# Designing a minibinder for a Pedobacter cupin

The target is a cupin type-2 domain-containing protein from unclassified Pedobacter.

Target sequence: MNSFWLFNSKLEIIGDLERTGTAFDIVEGIFPPGTQSPVHIHSQYSETIYVVEGNLTVYIPGESKELKAGDTYFIPTNVPHCLINPSTDASCKALAVASTNGFSKLIRAVGLPVVEGEDSPAGQHDMALAMQIMAEVGDSIIAPPGSRP

Starting binder: QEEDEEEKKIKQLVYLIMYGFYNNFKDMEEYLLKVLKKLGYDKDGRKLAIKYMKEYYKKYGYPDFKFIQ

Predicted structure:
Amino acid sequence: MNSFWLFNSKLEIIGDLERTGTAFDIVEGIFPPGTQSPVHIHSQYSETIYVVEGNLTVYIPGESKELKAGDTYFIPTNVPHCLINPSTDASCKALAVASTNGFSKLIRAVGLPVVEGEDSPAGQHDMALAMQIMAEVGDSIIAPPGSRP
Amino acid sequence: QEEDEEEKKIKQLVYLIMYGFYNNFKDMEEYLLKVLKKLGYDKDGRKLAIKYMKEYYKKYGYPDFKFIQ
Repeated sequence: MNSFWLFNSKLEIIGDLERTGTAFDIVEGIFPPGTQSPVHIHSQYSETIYVVEGNLTVYIPGESKELKAGDTYFIPTNVPHCLINPSTDASCKALAVASTNGFSKLIRAVGLPVVEGEDSPAGQHDMALAMQIMAEVGDSIIAPPGSRP
Repeated sequence: QEEDEEEKKIKQLVYLIMYGFYNNFKDMEEYLLKVLKKLGYDKDGRKLAIKYMKEYYKKYGYPDFKFIQ
């Protein structure tokens, strides 16, 4: 099983320790129109974003960057950030390359399986488990969606 | 302002639930209470979590900023 809903985002683990034997993750994400992540921090891995299709805006302290297809952005470990799909009608497809397996561990533990023909299972994620796993992989959320770092 | 570790965990849970309930904002308070009870928070911790959720809902205009107009 390599395809999951993590809340409203559809994720596929293209490579991680389990699937490909790699110590880093490659994850493809599809982000619906208007998606805004919370402001969050990864204390155990860096993240490189590559936009495949659509648009994605990245915010870090003191900077924002609009990414379009073919653009990349590097988010160092411990840097607060949020990601926004600014489109009102188009999804964004992007790759995330994480420098450890922290991201895939979260996805495999908390993510809900993608079932063909079914929409996101909104409200069905185990938030107590999510809090536990986030602590284990060093991820924290410091402000709600709508905030900027 | 300095926060204790328990308060930070309560805030983080509130933020996580606000993110995860993107399709049904009116039930977030009830769900938050269920999760807090499951995690073993006492009455004071639950009261604080609801306070934070109400403050953030007002500040960000849920569902008015539902991943933006």

Every structure here, and every verdict on binding, is computed rather than measured.

## Round 1: L16→H and K38→Q

What happens when the starting binder, our first incumbent, takes L16→H in helix 1 and K38→Q in helix 2?

Result: The pair is expected to hurt badly. L16 had nestled against target F7, M127, M131, M134 and I141, while K38 formed a salt bridge with target D126. The variant cannot be placed reliably. Polar histidine may suit that greasy patch poorly, and glutamine lacks lysine's charge, so either could be responsible.

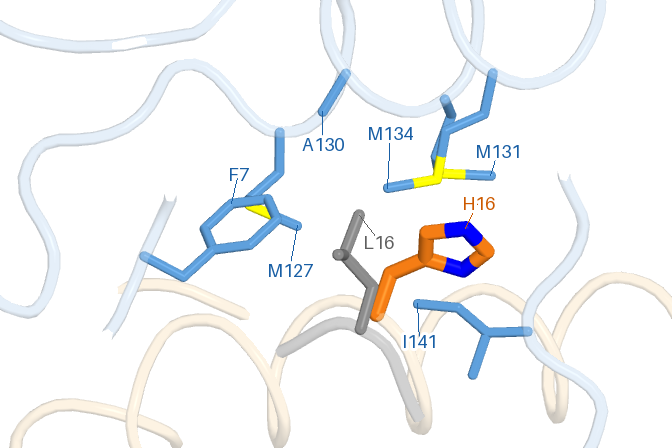
L16→H, old side chain gray and new orange, with target residues including F7, M127 and M131 in blue. Each close-up shows one of several predicted models, with close polar atoms joined by dashes; only those that persist from model to model count as bonds in the text.

## Round 2: E5→P and Y22→G

How does the binder respond to E5→P in helix 1 with Y22→G in the following loop?

Result: Predicted affinity is about the same, so the incumbent stays. Position 5 has no lasting target contact either way. Glycine only grazes target N8, where tyrosine had rested, suggesting that this contact contributes little.

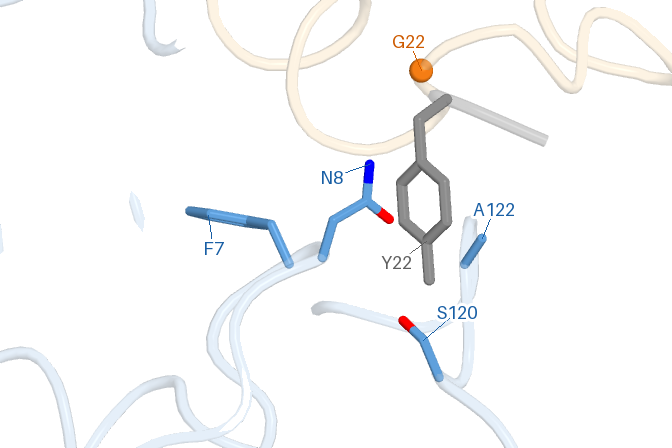
Y22→G near target F7, N8, S120 and A122.

## Round 3: F65→T and F67→E

What if two loop phenylalanines near the binder's end turn polar, through F65→T and F67→E?

Result: The calculation is indifferent, and neither is kept. F65 only brushed target Q36, while F67 and both replacements make no steady contact, so there was probably little to lose.

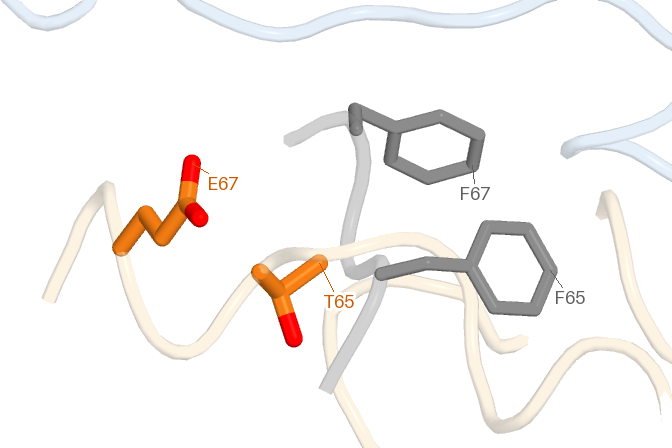
F65→T and F67→E, with the old binder overlaid on the new pose and no target residue close enough to draw.

## Round 4: G20→A

What does one added methyl group, G20→A, do in the loop after helix 1?

Result: It is expected to reduce affinity. Glycine lightly touched target F7, G123 and M127, and the alanine variant has no dependable pose. Space may be tight, or the loop may need glycine's backbone freedom.

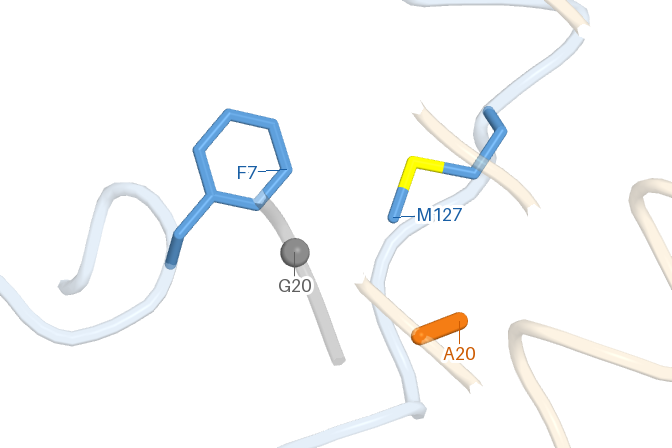
G20→A laid onto the earlier pose, beside target F7 and M127.

## Round 5: Y22→L and V35→L

How do two leucines fare, Y22→L in the loop and V35→L in helix 2?

Result: They are disfavored by the calculation. L22 still meets target N8, but L35 keeps target M127 and loses A128. Binder L39 also leaves A128, and the K38 salt bridge disappears. Extra bulk at 35 may displace helix 2, though neither substitution is tested alone.

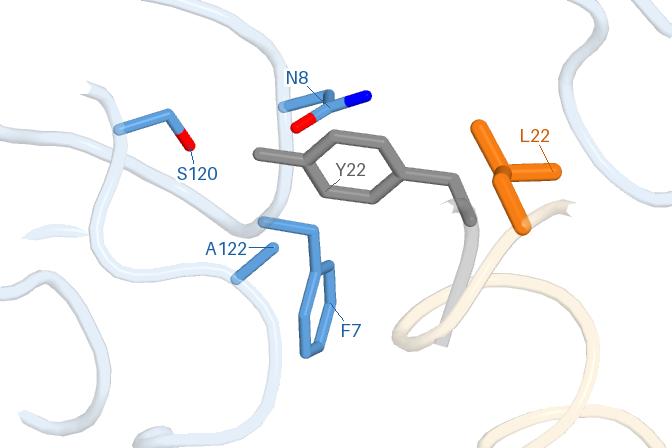
Y22→L beside target F7, N8, S120 and A122.

## Round 6: V35→T

And what about V35→T by itself?

Result: This substitution is expected to help, and the variant becomes the incumbent. Threonine has valine's branched shape and similar size, and touches the same target residues, M127 and A128. The contacts do not explain the gain.

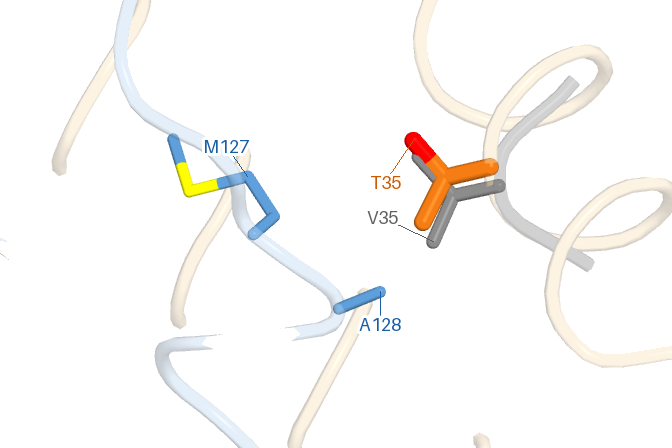
V35→T against target M127 and A128.

## Round 7: Q12→E

Does a negative charge in helix 1, Q12→E, make a difference?

Result: Little change in affinity is expected, and Q12 stays. Both side chains lie against target M131, M134, S140 and I141 and hydrogen-bond to the I141 backbone. Their similar shapes apparently do the same job.

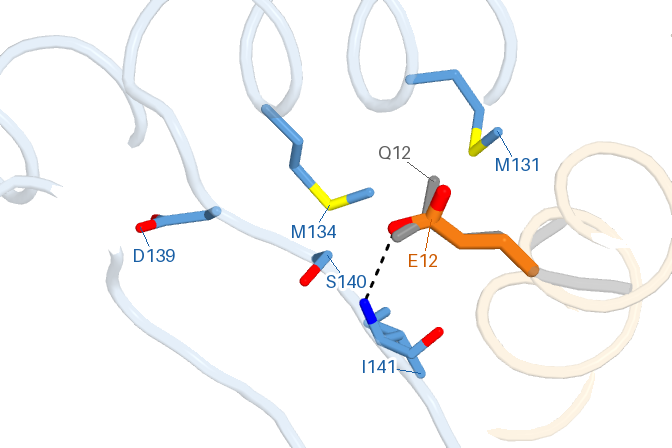
Q12→E among target M131, M134, S140 and I141.

## Round 8: Y56→R

What follows from Y56→R in helix 3?

Result: The calculation disfavors it. Tyrosine rested on target P144, which arginine hardly reaches. Aromatic rings stack well on proline, and a flexible, charged chain is probably a poor substitute.

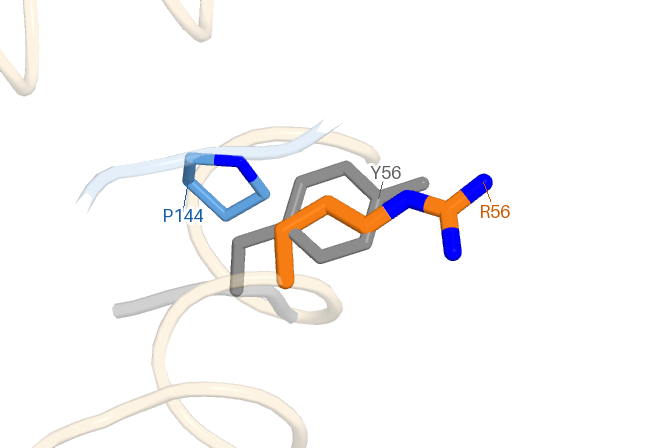
Y56→R next to target P144.

## Round 9: Y60→H

How does a smaller ring, Y60→H, fare one helical turn later?

Result: Reduced affinity is expected. Tyrosine covered target P144, G146 and S147 and hydrogen-bonded to S147. Histidine retains only G146, apparently lacking the reach to span this loop.

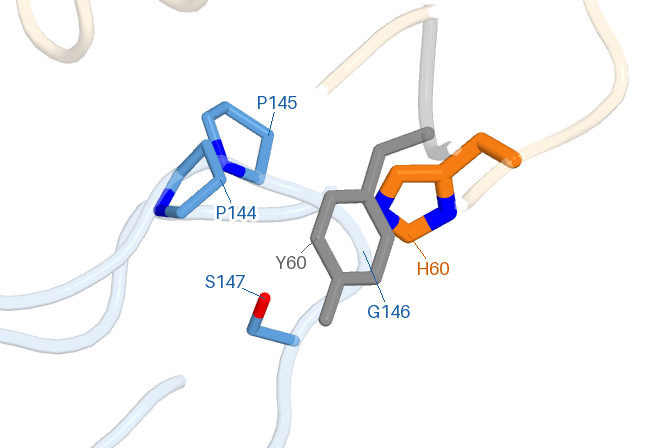
Y60→H along target P144, P145, G146 and S147.

## Round 10: L16→K

Back in helix 1, what does L16→K do?

Result: It is expected to hurt severely. Leucine sat among target F7, M127, M131 and I141, and with lysine no reliable pose emerges. Burying a charge there is probably costly. Together with round 1, this suggests that the patch wants a nonpolar partner.

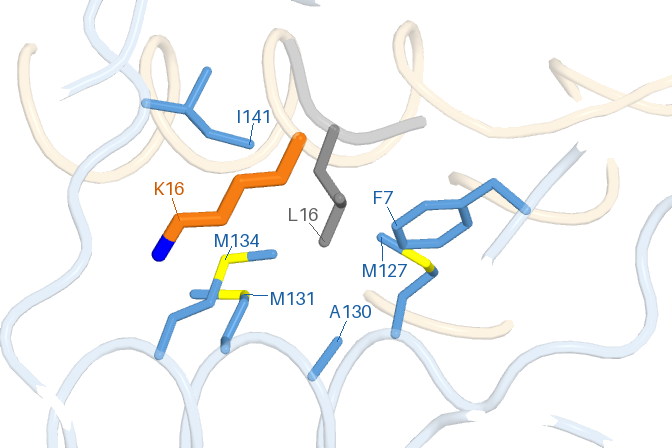
L16→K amid target F7, M127, M131 and I141.

## Round 11: F21→K

What about lysine in the binder's loop, F21→K?

Result: The calculation strongly favors it, giving a new incumbent. Phenylalanine touched only target G123. Lysine lies along target S120 and A122 and hydrogen-bonds to the S120 backbone, while its own backbone bonds to that of G123. A slender side chain with a polar tip seems to suit this target loop.

Elsewhere, binder Y22 reaches target G123, binder Y62 bonds to the backbone of target Q36, binder M18 moves from target P144 to P145, and binder Q12 leaves target S140. This wider adjustment may contribute.

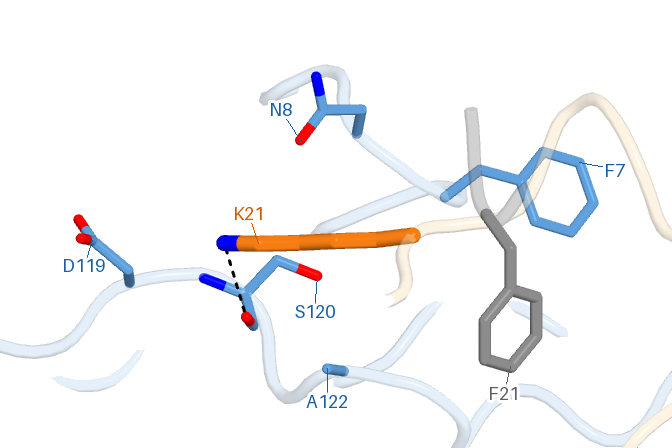
F21→K near target N8, S120 and A122, with the old binder overlaid on the new pose.

## Round 12: Q12→E and Y31→L

What if Q12→E returns alongside Y31→L in helix 2?

Result: Together they are expected to enhance affinity, and both join the incumbent. E12 preserves glutamine's contacts with target M131 and I141. L31 still touches target G123 and M127 but loses tyrosine's hydrogen bond to the H125 backbone, and binder K21 loses its bond to target S120.

These losses do not explain the gain. The earlier neutrality of Q12→E hints at leucine, but the binder has since changed, so credit remains uncertain.

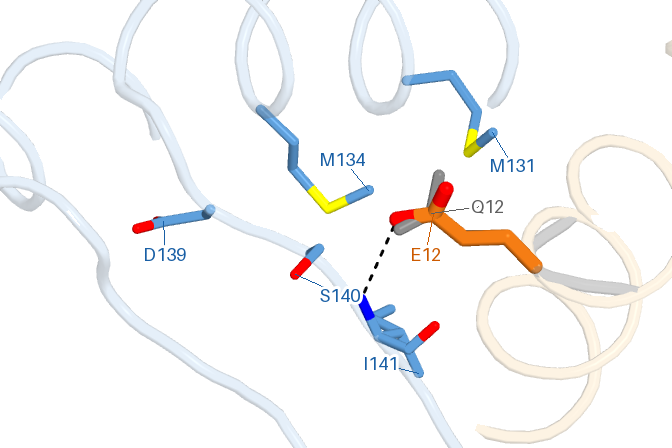
Q12→E beside target M131, M134 and I141.

## Round 13: Y15→F and K38→L

What comes of removing a hydroxyl in helix 1, Y15→F, and a charge in helix 2, K38→L?

Result: A large drop in affinity is expected. F15 keeps tyrosine's contacts with target I141 through P144, whereas L38 gives up target A128 and the D126 salt bridge. Among other shifts, binder L16 leaves target M131. The lost salt bridge is a plausible cause, though it is not isolated.

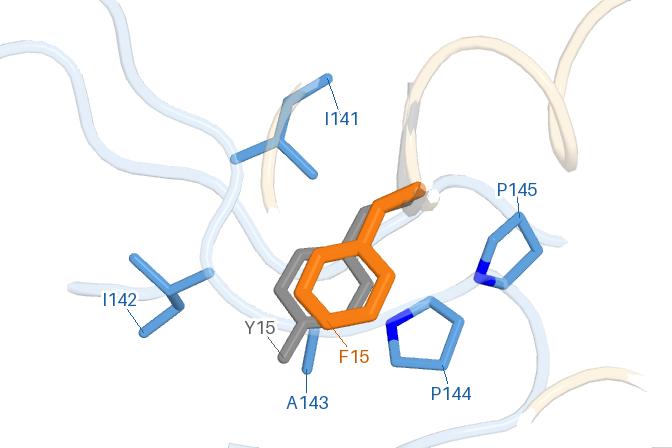
Y15→F along target I141, I142, A143 and P144.

## Round 14: D27→K

Does reversing a charge in helix 2, D27→K, matter?

Result: It is strongly disfavored by the calculation. Neither residue steadily touches the target, yet binder K21 loses target A122 and its backbone bond with G123, and binder L16 loses target M131. New contacts, including a hydrogen bond from binder Y19 to target S9, evidently do not compensate. The effect looks indirect, perhaps through the shape of the binder's loop.

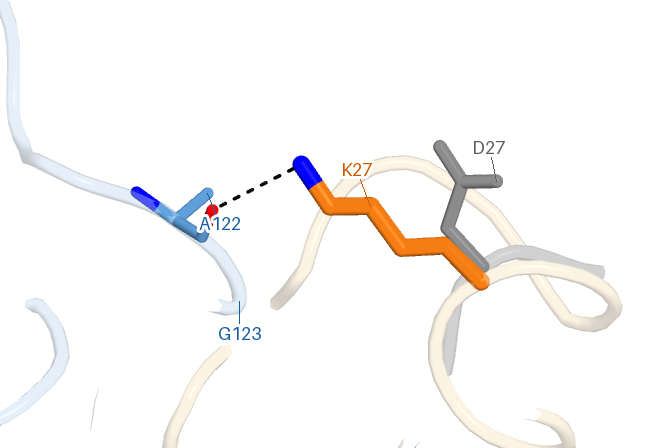
D27→K with target A122 and G123.

## Round 15: Y15→E

What happens when an acid replaces a ring, Y15→E?

Result: It is expected neither to help nor to hurt, and Y15 stays. Glutamate loses target I142 but keeps I141, A143 and P144, adding a hydrogen bond to the A143 backbone. That bond, with new contacts from binder L16 and F67, may offset the missing ring.

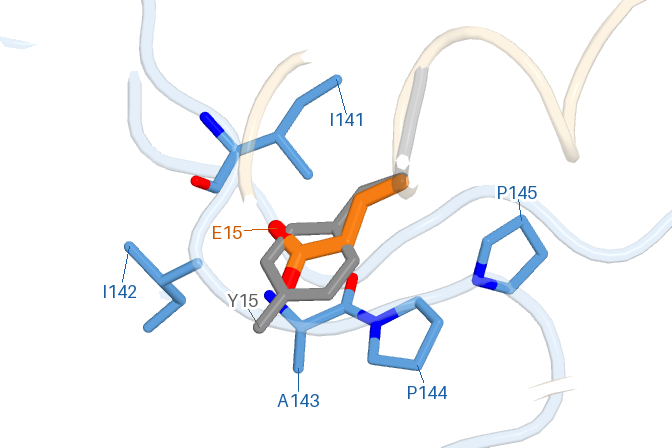
Y15→E beside target I141, I142, A143 and P144.

## Round 16: K58→I

How does K58→I in helix 3 affect things?

Result: The calculation has no real preference, so the incumbent stands. Neither side chain holds a target contact, which may explain the tolerance. Binder L16 gains target M134 and binder K21 gains target F7 and N8, without evident benefit.

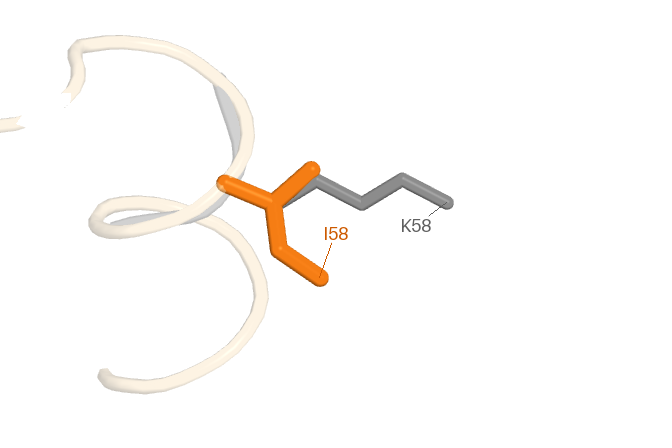
K58→I, with no target residue near enough to draw.

## Round 17: K21→I

What does a branched, nonpolar residue do in the loop, K21→I?

Result: It is expected to reduce affinity sharply. Lysine hydrogen-bonded to target N8, lay against S120 and A122, and paired backbones with G123. Isoleucine keeps none of this. Helix 1 gains contacts with target methionines, but binder E12 loses target I141 and binder L16 loses target F7. Like phenylalanine, isoleucine seems poorly matched to this polar site.

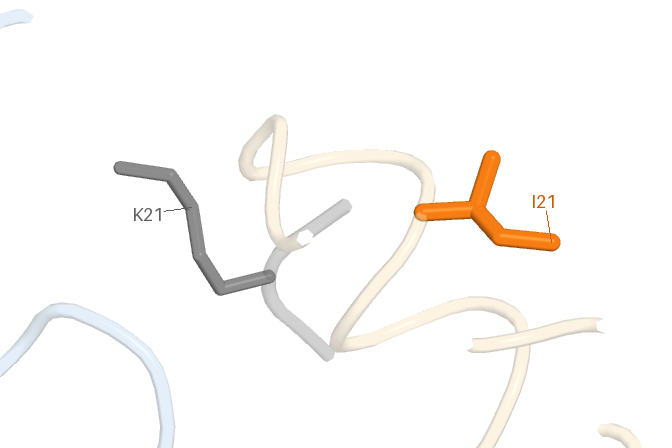
K21→I, with the old binder overlaid on the new pose and no target residue within drawing range.

## The design with Q12→E, F21→K, Y31→L and V35→T

The best design is the incumbent from round 12. It is strongly favored over the start by the calculation, and its interface is confidently predicted.

Final binder: QEEDEEEKKIKELVYLIMYGKYNNFKDMEELLLKTLKKLGYDKDGRKLAIKYMKEYYKKYGYPDFKFIQ

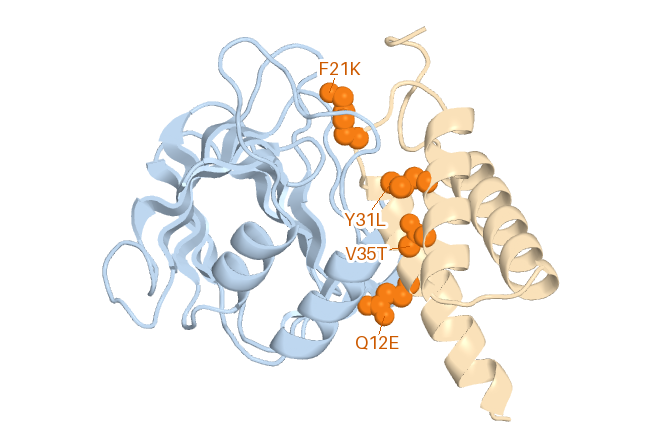
The final complex, target pale blue and binder pale orange, with side chains that differ from the start as orange spheres.

## What does this target want from a binder?

The predictions favor a nonpolar center, with binder L16 against target F7, M127, M131 and I141, flanked by binder L13, I17 and Y19, which were never varied. They also favor tyrosines at binder positions 56 and 60, over the target loop around P144.

Around that center, they prefer lysine at binder position 21, reaching target N8 and the S120–G123 loop, and compact threonine at 35. Leucine at 31 is favored in combination with E12. Position 12 accepts glutamine or glutamate, and 15 accepts tyrosine or glutamate. Keeping binder K38 opposite target D126 looks prudent, although it was never changed alone.

The predictions argue against a charge at 16, phenylalanine or isoleucine at 21, alanine in place of G20, and lysine in place of D27. Even a binder residue with little or no target contact can matter to the modelled interface.